The target is the cyanobacterial Clp protease adapter protein ClpS: MSVETIEKRSTTRKIAPRYRVLLHNDDFNTMEYVVETLLKTVSSLTQPQAVSIMMEAHNSGLALVITCAQEHAEFYCETLNNHGLTSTIEPEE

The starting binder is a nanobody of 123 residues: DVQLVESGGGLVQPGGSLRLSCAASGRTSSIRTMGWFRQAPGKEREFIGAINWKNGRTYYALSEKGRFTISRDNSKNTLYLQMNSLRPEDTAVYYCAAATRPYVRSASSYDYWGQGTLVTVSS

Folding the sequences together gives this model.
């Protein structure tokens, strides 16, 4: 058993909060561009996942792209916006 | 160290328009996002929309259907909310908020808040 066992120090183990990266509906970009941009930006997505995200954003107005650590969520969100998509983040909780 | 002051609220008839303003002062160099929320009686605070304070890009809540427009005046460090085609269900206290992170939409992500301005839409 490791030293993390009991060190109570408030910190037993604090898990860094995770953030949702959201994609908003886009009436200006083609569906193909949205999918390509998602795949280039979030390398863990497969093509079927990117298509599903794009379709959900199109059909419902908002879709979850990925949930991840804050640093990665901010990077993904900023990159998507820099490529002309509309993306926001929010705490998972 | 950042102060936000809303103005422009009041009583307006259904179908009318109103423009809210929010002046930011103090240590505003850290602001990356400014946004609008509202809270109707007995309901939770609801995100309306926001603007990235560095690049001017706007984004809105899913429920927002184009009646409200967010803009800013950089020379006056002021955020605006133009509200058109107002309906009784738009009656609420409207809050200006600012965040040090970009592209946020949850109230918990906003660091600074105004006192709110009441908008009442009634015939």
């Amino acid at each position: 058993m490791s030293v993390e066992t009991i060190e109570k120090r408030s910190t037993t183990r604090k898990i860094a909060p995770r953030y949702r990266v959201l994609l908003h509906n886009d009436d200006f970009n083609t569906m193909e561009y949205v999918v390509e941009t998602l795949l280039k930006t979030v390398s863990s997505l497969t093509q079927p996942q990117a298509v599903s995200i794009m379709m959900e954003a199109h059909n419902s107005g908002l879709a979850l792209v990925i949930t991840c650590a804050q640093e990665h969520a901010e990077f993904y969100c900023e990159t998507l916006n820099n490529h002309g998509l509309t993306s926001t983040i929010e705490p998972e909780e | 160290d950042v102060q936000l002051v809303e103005s422009g609220g009041g009583l307006v008839q259904p179908g009318g328009s109103l423009r809210l303003s929010c002046a930011a002062s103090g240590r505003t160099s850290s602001i990356r996002t400014m946004g609008w929320f509202r809270q109707a009686p007995g309901k939770e605070r609801e995100f309306i929309g926001a603007i990235n304070w560095k690049n001017g890009r706007t984004y809105y809540a899913l429920s927002e259907k184009g009646r409200f427009t967010i803009s800013r005046d950089n020379s006056k460090n002021t955020l605006y909310l133009q509200m058109n085609s107002l309906r009784p269900e738009d009656t609420a206290v409207y809050y200006c908020a600012a965040a040090t992170r970009p592209y946020v939409r949850s109230a918990s992500s906003y660091d600074y808040w105004g006192q709110g301005t009441l908008v009442t839409v009634s015939s």

Residues are numbered sequentially along each chain, not by an antibody scheme. The site on ClpS combines a helical face, including Gln70, Glu74, Cys77, Glu78, Asn81 and Asn82, with strand residues, including Tyr19 and the stretch from Ser87 to Pro91. At the start, the binder's CDR3 loop lays Tyr103 against the helix and Arg105 against the strands. In CDR2, Arg57 meets target Asn81 and Tyr59 meets target Thr88.

Every structure and every effect on binding described here comes from computation, not from experiment.

## Design 1

Does Arg101Ile + Pro102Ile + Arg105Thr give better affinity for ClpS than the starting binder has?

Prediction: Yes, far better affinity. Arg101 only grazes target Gln70 and Glu74, whereas Ile101 rests against both and against Tyr19. Ile102 lies on target Glu74 and makes a backbone hydrogen bond to it, plausibly using the amide hydrogen that proline lacks. The shorter Thr105 keeps target Thr88 but gives up Leu22.

Elsewhere, binder Arg32 gains a salt bridge to Glu74, and binder Asn55 a hydrogen bond to Glu78. Binder Arg57 trades its hydrogen bonds to the backbone of Asn81 and Leu85 for one to Asn82. No single substitution can take the credit, and all three carry forward as the current lead.

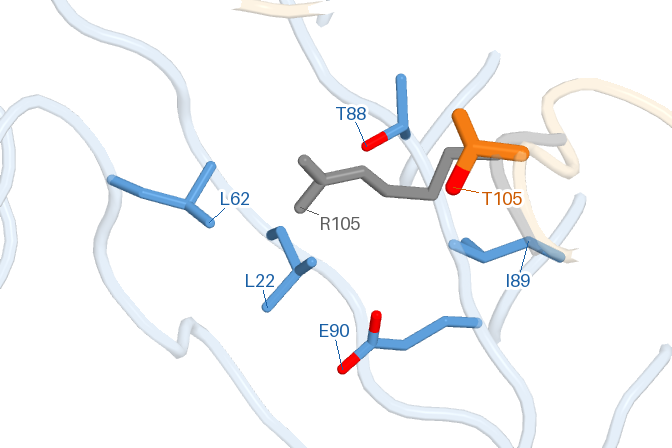
Arg105Thr is shown near target Leu22, Thr88 and Ile89, with the old side chain gray, the new one orange and target residues blue. Throughout, dashed lines are the polar contacts of just the one model drawn; the text goes by what most predictions agree on, which may be fewer bonds.

## Design 2

Would Thr100Ile + Thr105Arg hurt how the current lead sticks to ClpS?

Prediction: Yes, it should hurt badly. In the lead, Thr100 skims target Glu74 and Thr105 sits against Thr88. The variant cannot be placed reliably, so its contacts are unknown. Arginine fits at 105 in the starting binder, so its size alone is not an adequate explanation.

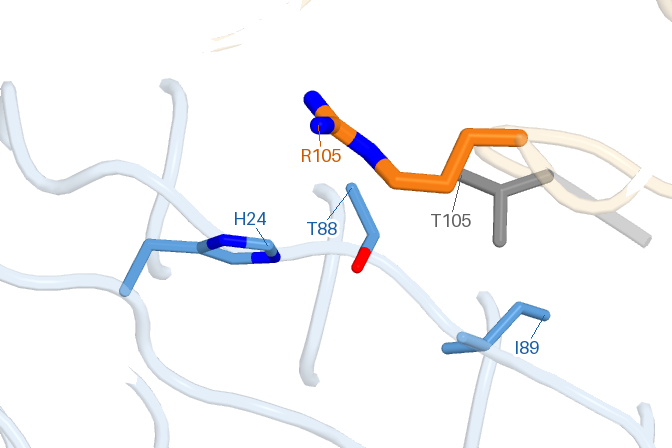
Thr105Arg is shown with target His24, Thr88 and Ile89.

## Design 3

What does Ile102Trp + Thr105Ser do to the current lead's affinity?

Prediction: It reduces it sharply. Trp102 preserves the contact and backbone bond with target Glu74, and Ser105 even adds hydrogen bonds to Thr88 and the Ile89 backbone. However, binder Asn55 loses its bond to Glu78, and the binder's framework Leu62 leaves target His24 and Leu62. Accommodating the new side chains may shift the binder enough to outweigh the local gains.

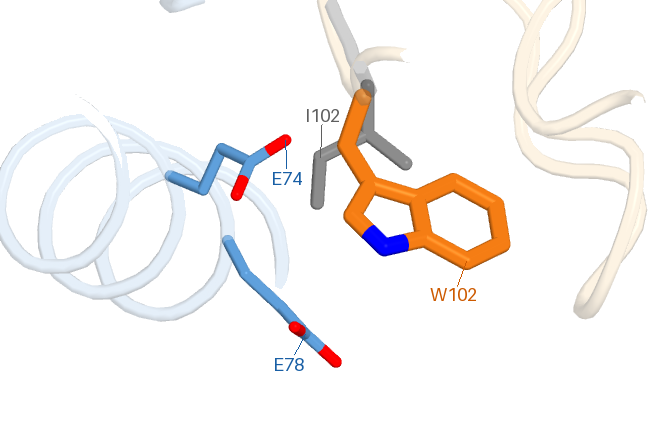
Ile102Trp appears beside target Glu74 and Glu78.

## Design 4

Would the Tyr59Leu + Tyr103Trp variant bind less well than the current lead?

Prediction: Yes, much less well. The lead's Tyr59 touches target Thr88. Its Tyr103 lies across Cys77, Glu78 and Asn81, hydrogen-bonds to Glu78 and pairs backbone to backbone with Ile89. No dependable binding arrangement emerges for the variant. The larger indole may suit this spot poorly, though losing the ring at 59 could also matter.

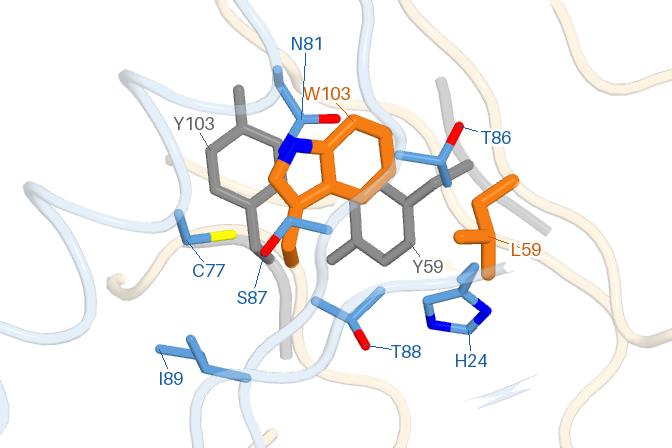
Tyr59Leu + Tyr103Trp is drawn with target Cys77, Asn81, Thr88 and Ile89.

## Design 5

Does Tyr59Arg + Tyr103Phe + Ser108Ala improve on the current lead's affinity?

Prediction: No, affinity is far poorer. Phenylalanine keeps the ring at 103 but lacks the hydroxyl, a likely partner for target Glu78. Arginine puts a charge where Tyr59 meets target Thr88, and alanine replaces a serine that brushes Pro91. The modelled complex is too uncertain to tell these effects apart.

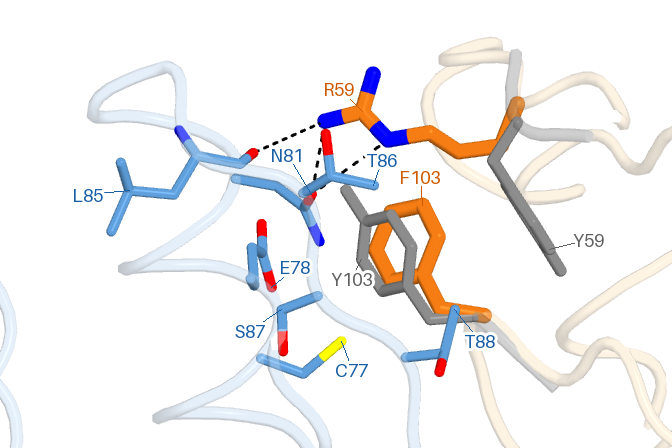
Tyr59Arg + Tyr103Phe is shown with target Cys77, Glu78, Asn81 and Thr88.

## Design 6

Would Ile102Val + Tyr103Phe + Ser109Lys weaken the current lead's hold on ClpS?

Prediction: Yes, severely. The substitutions shorten the side chain on target Glu74, again remove the hydroxyl of Tyr103, and add a long cation where Ser109 lightly meets target Tyr19 and Pro91. No trustworthy placement results. Phe103 recurs in failing designs, which casts suspicion on it without isolating it.

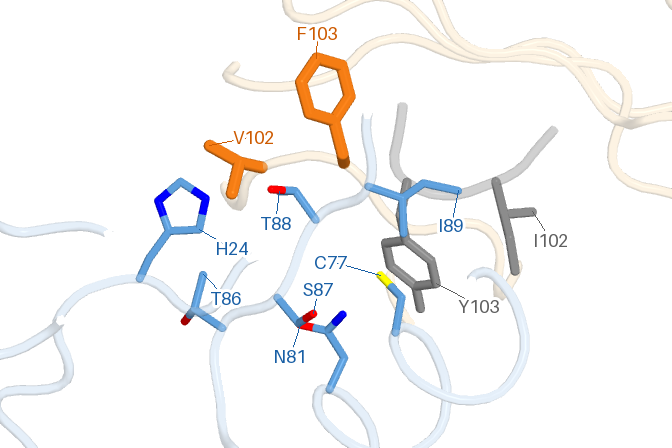
Ile102Val + Tyr103Phe appears with target Cys77, Asn81 and Ile89.

## Design 7

How does Ile102Leu + Ser108Glu affect affinity relative to the current lead?

Prediction: It reduces it. Leu102 retains both the packing and the backbone bond at target Glu74, and Glu108 makes fuller contact with Pro91 than serine does. These contacts do not explain the loss. An extra negative charge may be unwelcome near an acidic site, or leucine's different branching may fit less well.

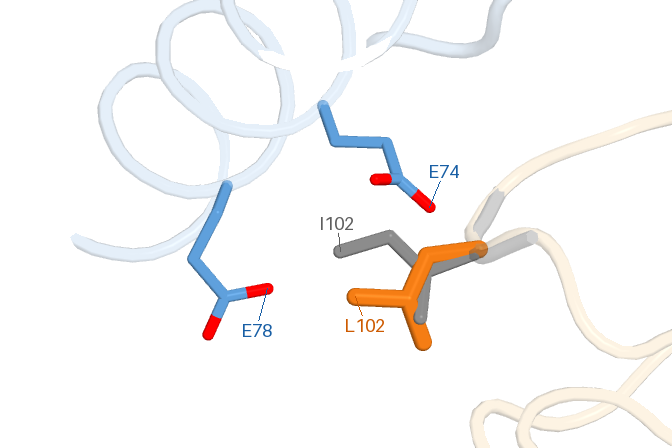
Ile102Leu is drawn beside target Glu74 and Glu78.

## Design 8

Would Ile102Pro + Val104Thr + Ser108Glu bind less well than the current lead?

Prediction: Yes, far less well. Ile102 in the lead bonds through its backbone to target Glu74, and proline cannot donate such a bond. Threonine brings a polar group to where Val104 touches the target's hydrophobic Ile89, while glutamate again replaces the serine near Pro91. Any of these could contribute, but the variant's position on ClpS is unresolved.

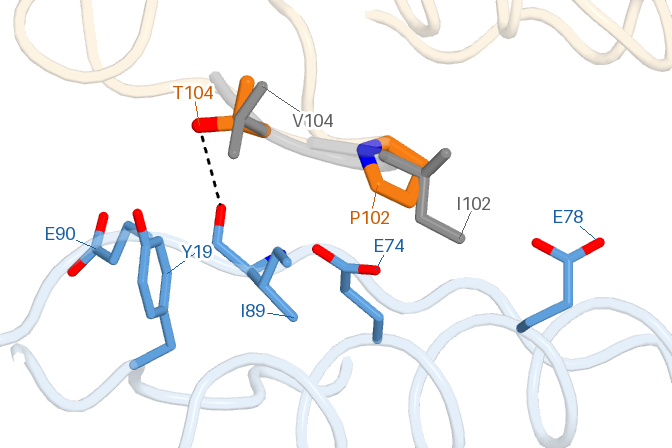
Ile102Pro + Val104Thr is shown with target Tyr19, Glu74, Glu78 and Ile89.

## Design 9

Does Arg32Gln + Ser109Thr give better affinity than the current lead has?

Prediction: No, much poorer affinity. Arg32 in CDR1 forms a salt bridge with target Glu74, whereas neutral Gln32 finds no lasting partner. Thr109 settles against Pro91, which serine only grazes. The bond from binder Asn55 to Glu78 disappears, as do the framework contacts with target His24 and Leu62. The lost charge pair is a likely cause, although it is not tested alone.

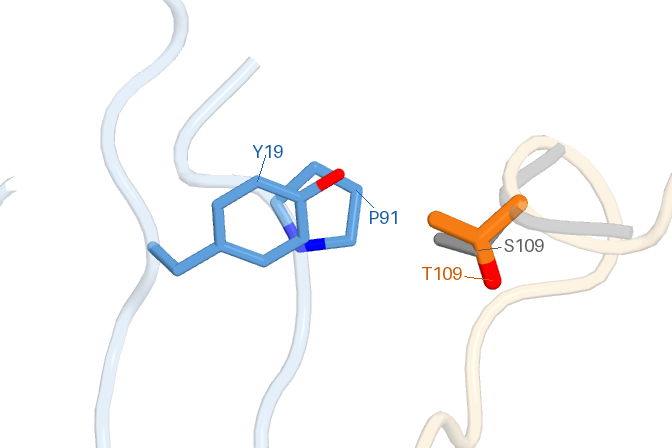
Ser109Thr appears with target Tyr19 and Pro91.

## Design 10

Would Thr33Ala + Ile101Arg + Tyr103Arg hurt the current lead's binding?

Prediction: Yes, greatly. The binder docks differently. Arg101 has no stable contact to replace those of isoleucine with target Tyr19, Gln70 and Glu74. Arg103 abandons the helix and Ile89, lying against target Asp26 and forming a salt bridge with Asp27. Position 33, previously unengaged, now touches target Phe28. These new contacts apparently cannot make up for the original patch.

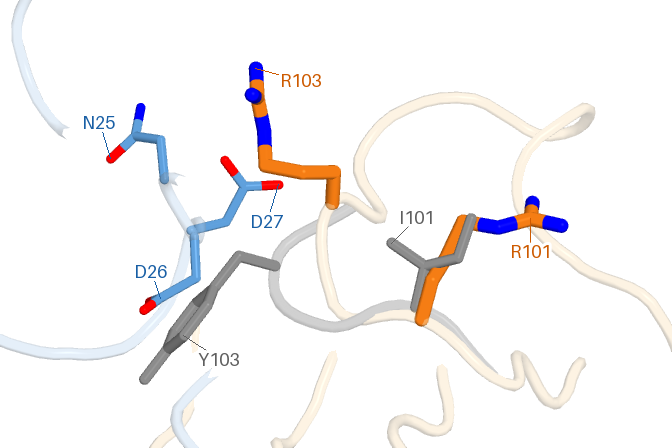
Ile101Arg + Tyr103Arg is shown with target Asn25, Asp26 and Asp27, the old binder overlaid on the new pose.

## Design 11

What does Ile101Arg + Tyr103Arg do to the current lead's affinity when Thr33 is kept?

Prediction: It reduces it steeply. No convincing complex forms, so the arginine pair is damaging even without Thr33Ala. Target Glu74 and Glu78 might seem to invite positive charges, but the lead's Ile101 and Tyr103 rest nonpolar surface against them, a fit that flexible arginines probably reproduce poorly.

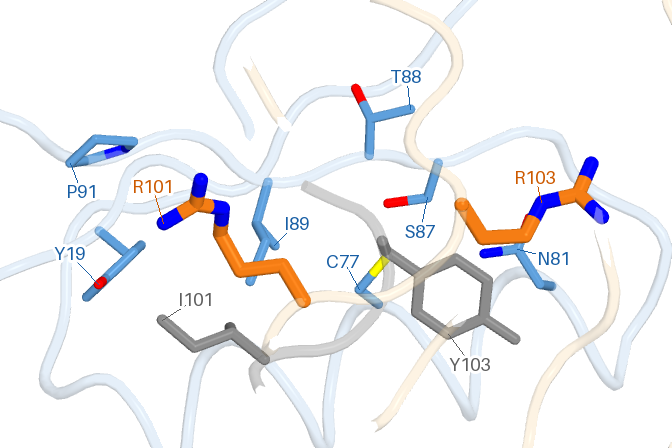
Ile101Arg + Tyr103Arg is drawn with target Tyr19, Cys77, Asn81 and Ile89.

## Design 12

Would the Asn52His + Tyr103Leu variant bind less well than the current lead?

Prediction: Yes, by a wide margin. Binder Asn52 has only a glancing contact with target Glu78, while Tyr103 spans helix and strand. Leucine remains hydrophobic but offers neither a flat ring nor a hydroxyl, which may be the larger cost. With no reliable structure for the variant, a penalty from histidine cannot be excluded.

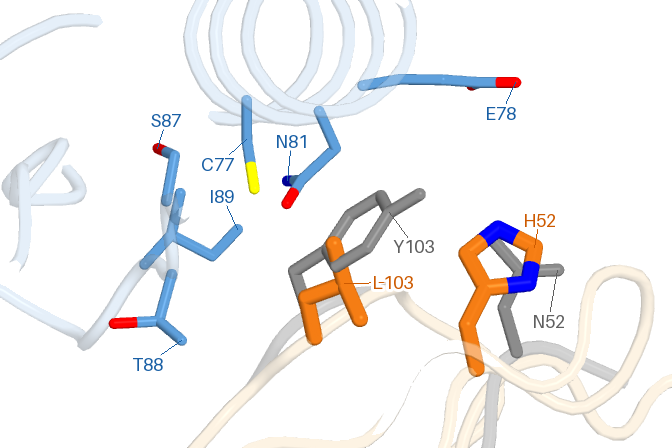
Asn52His + Tyr103Leu appears with target Cys77, Glu78, Asn81 and Ile89.

## Design 13

Does Arg57Phe + Ser108Val offer better affinity than the current lead?

Prediction: No, poorer affinity. Phe57 still leans on target Asn81 but cannot make arginine's hydrogen bond to Asn82. Val108, like serine, hardly reaches Pro91, and binder Leu62 loses contact with target Leu62. This suggests that the polar tip at 57 adds something beyond packing.

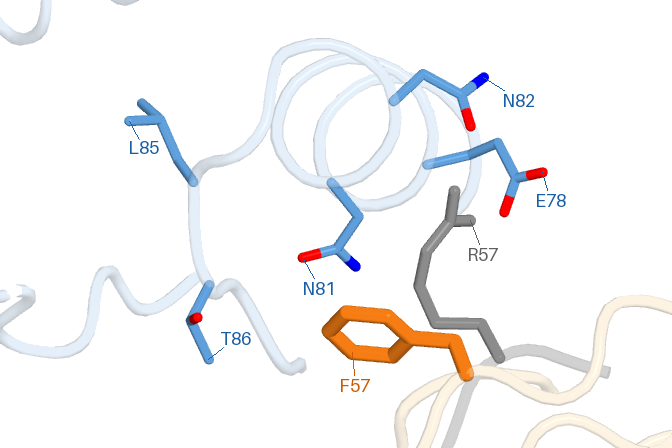
Arg57Phe is shown with target Glu78, Asn81 and Asn82.

## Design 14

Would Ile101Leu + Ser109Tyr hurt how the current lead sticks to ClpS?

Prediction: Yes, it should hurt a great deal. Leucine moves the branch point of the side chain that fits against target Tyr19, Gln70 and Glu74. Tyrosine adds a large ring where Ser109 skims Tyr19 and Pro91. Either altered shape or crowding could be responsible, but the binding geometry is too doubtful to say.

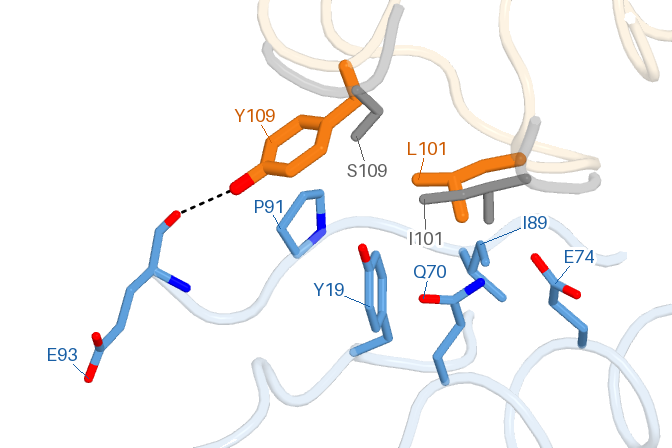
Ile101Leu + Ser109Tyr is drawn with target Tyr19, Gln70, Glu74 and Pro91.

## Design 15

What does Val104Ile + Ser108Thr do to the current lead's affinity?

Prediction: It raises it. Val104 contacts only target Ile89, whereas Ile104, one carbon larger, also reaches Tyr19 and Glu90. Neighbouring Thr105 gains a backbone-to-backbone hydrogen bond with Ile89, although the framework contacts with target His24 and Leu62 are lost. Thr108 stays at the fringe of Pro91, so fuller packing at 104 is the likelier explanation, though it is not isolated. Both substitutions carry forward into the new current lead.

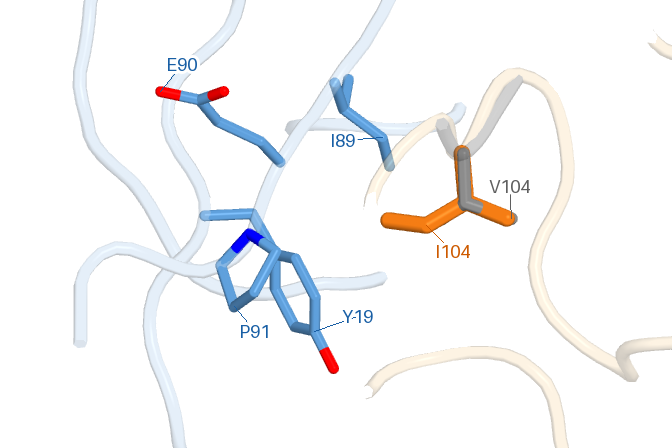
Val104Ile appears with target Tyr19, Ile89, Glu90 and Pro91.

## Design 16

Would Arg32Lys + Ile102Pro + Thr105Lys bind less well than this new lead?

Prediction: Yes, far less well. In the lead, Arg32 and Ile102 both hold target Glu74, and Thr105 lies on Thr88 while pairing with the Ile89 backbone. Lys32 keeps the charge but changes its geometry, proline removes a backbone donor, and Lys105 is long and charged. Both contact areas may suffer, but the variant cannot be positioned with any certainty.

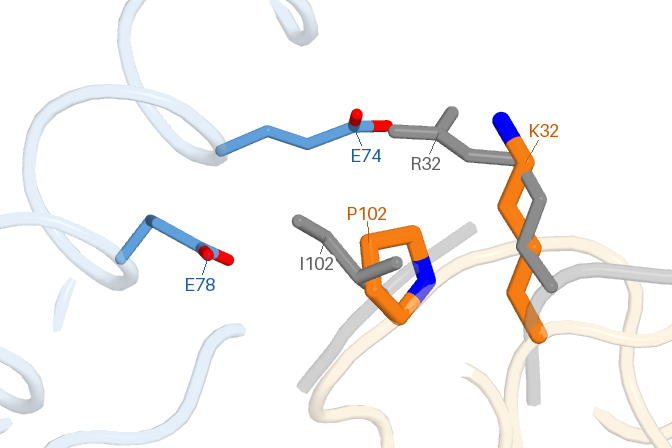
Arg32Lys + Ile102Pro is shown with target Glu74 and Glu78.

## What ClpS wants from a binder

The best overall is design 15, which carries Arg101Ile + Pro102Ile + Val104Ile + Arg105Thr + Ser108Thr. Its interface is modelled with confidence, and it is predicted to bind far better than the starting nanobody.

Its sequence is: DVQLVESGGGLVQPGGSLRLSCAASGRTSSIRTMGWFRQAPGKEREFIGAINWKNGRTYYALSEKGRFTISRDNSKNTLYLQMNSLRPEDTAVYYCAAATIIYITSATSYDYWGQGTLVTVSS

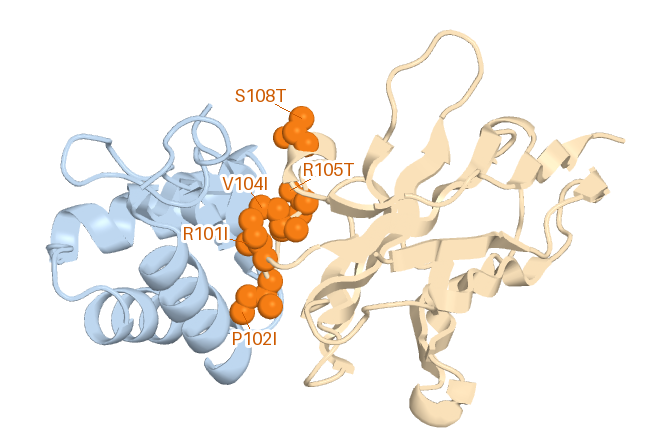
The whole complex shows ClpS in pale blue and the binder in pale orange, with side chains that differ from the start as orange spheres.

The predictions favor a largely hydrophobic CDR3 stretch that bridges helix and strand. Binder Ile101 covers target Tyr19, Gln70 and Glu74, and Ile102 offers Glu74 a backbone hydrogen bond. Tyr103 supplies a ring for the helix and a hydrogen bond to Glu78. Ile104 fills the space by Tyr19, Ile89 and Glu90, while compact Thr105 rests on Thr88. The backbones of 103 and 105 both pair with Ile89.

Around this core, they favor polar partners for the helix: binder Arg32 for Glu74, Asn55 for Glu78 and Arg57 for Asn82. Binder Tyr59, Leu62 and Ser106 complete the interface at target Thr88, Gly61 and Pro91, respectively.

They disfavor designs that replace Tyr103, Arg32 or Arg57, put proline at 102, or place long charged side chains at 101 or 105. Even designs with leucine at 101 or 102 fare worse. Because these substitutions all come in combinations, each warning about a single position remains an inference.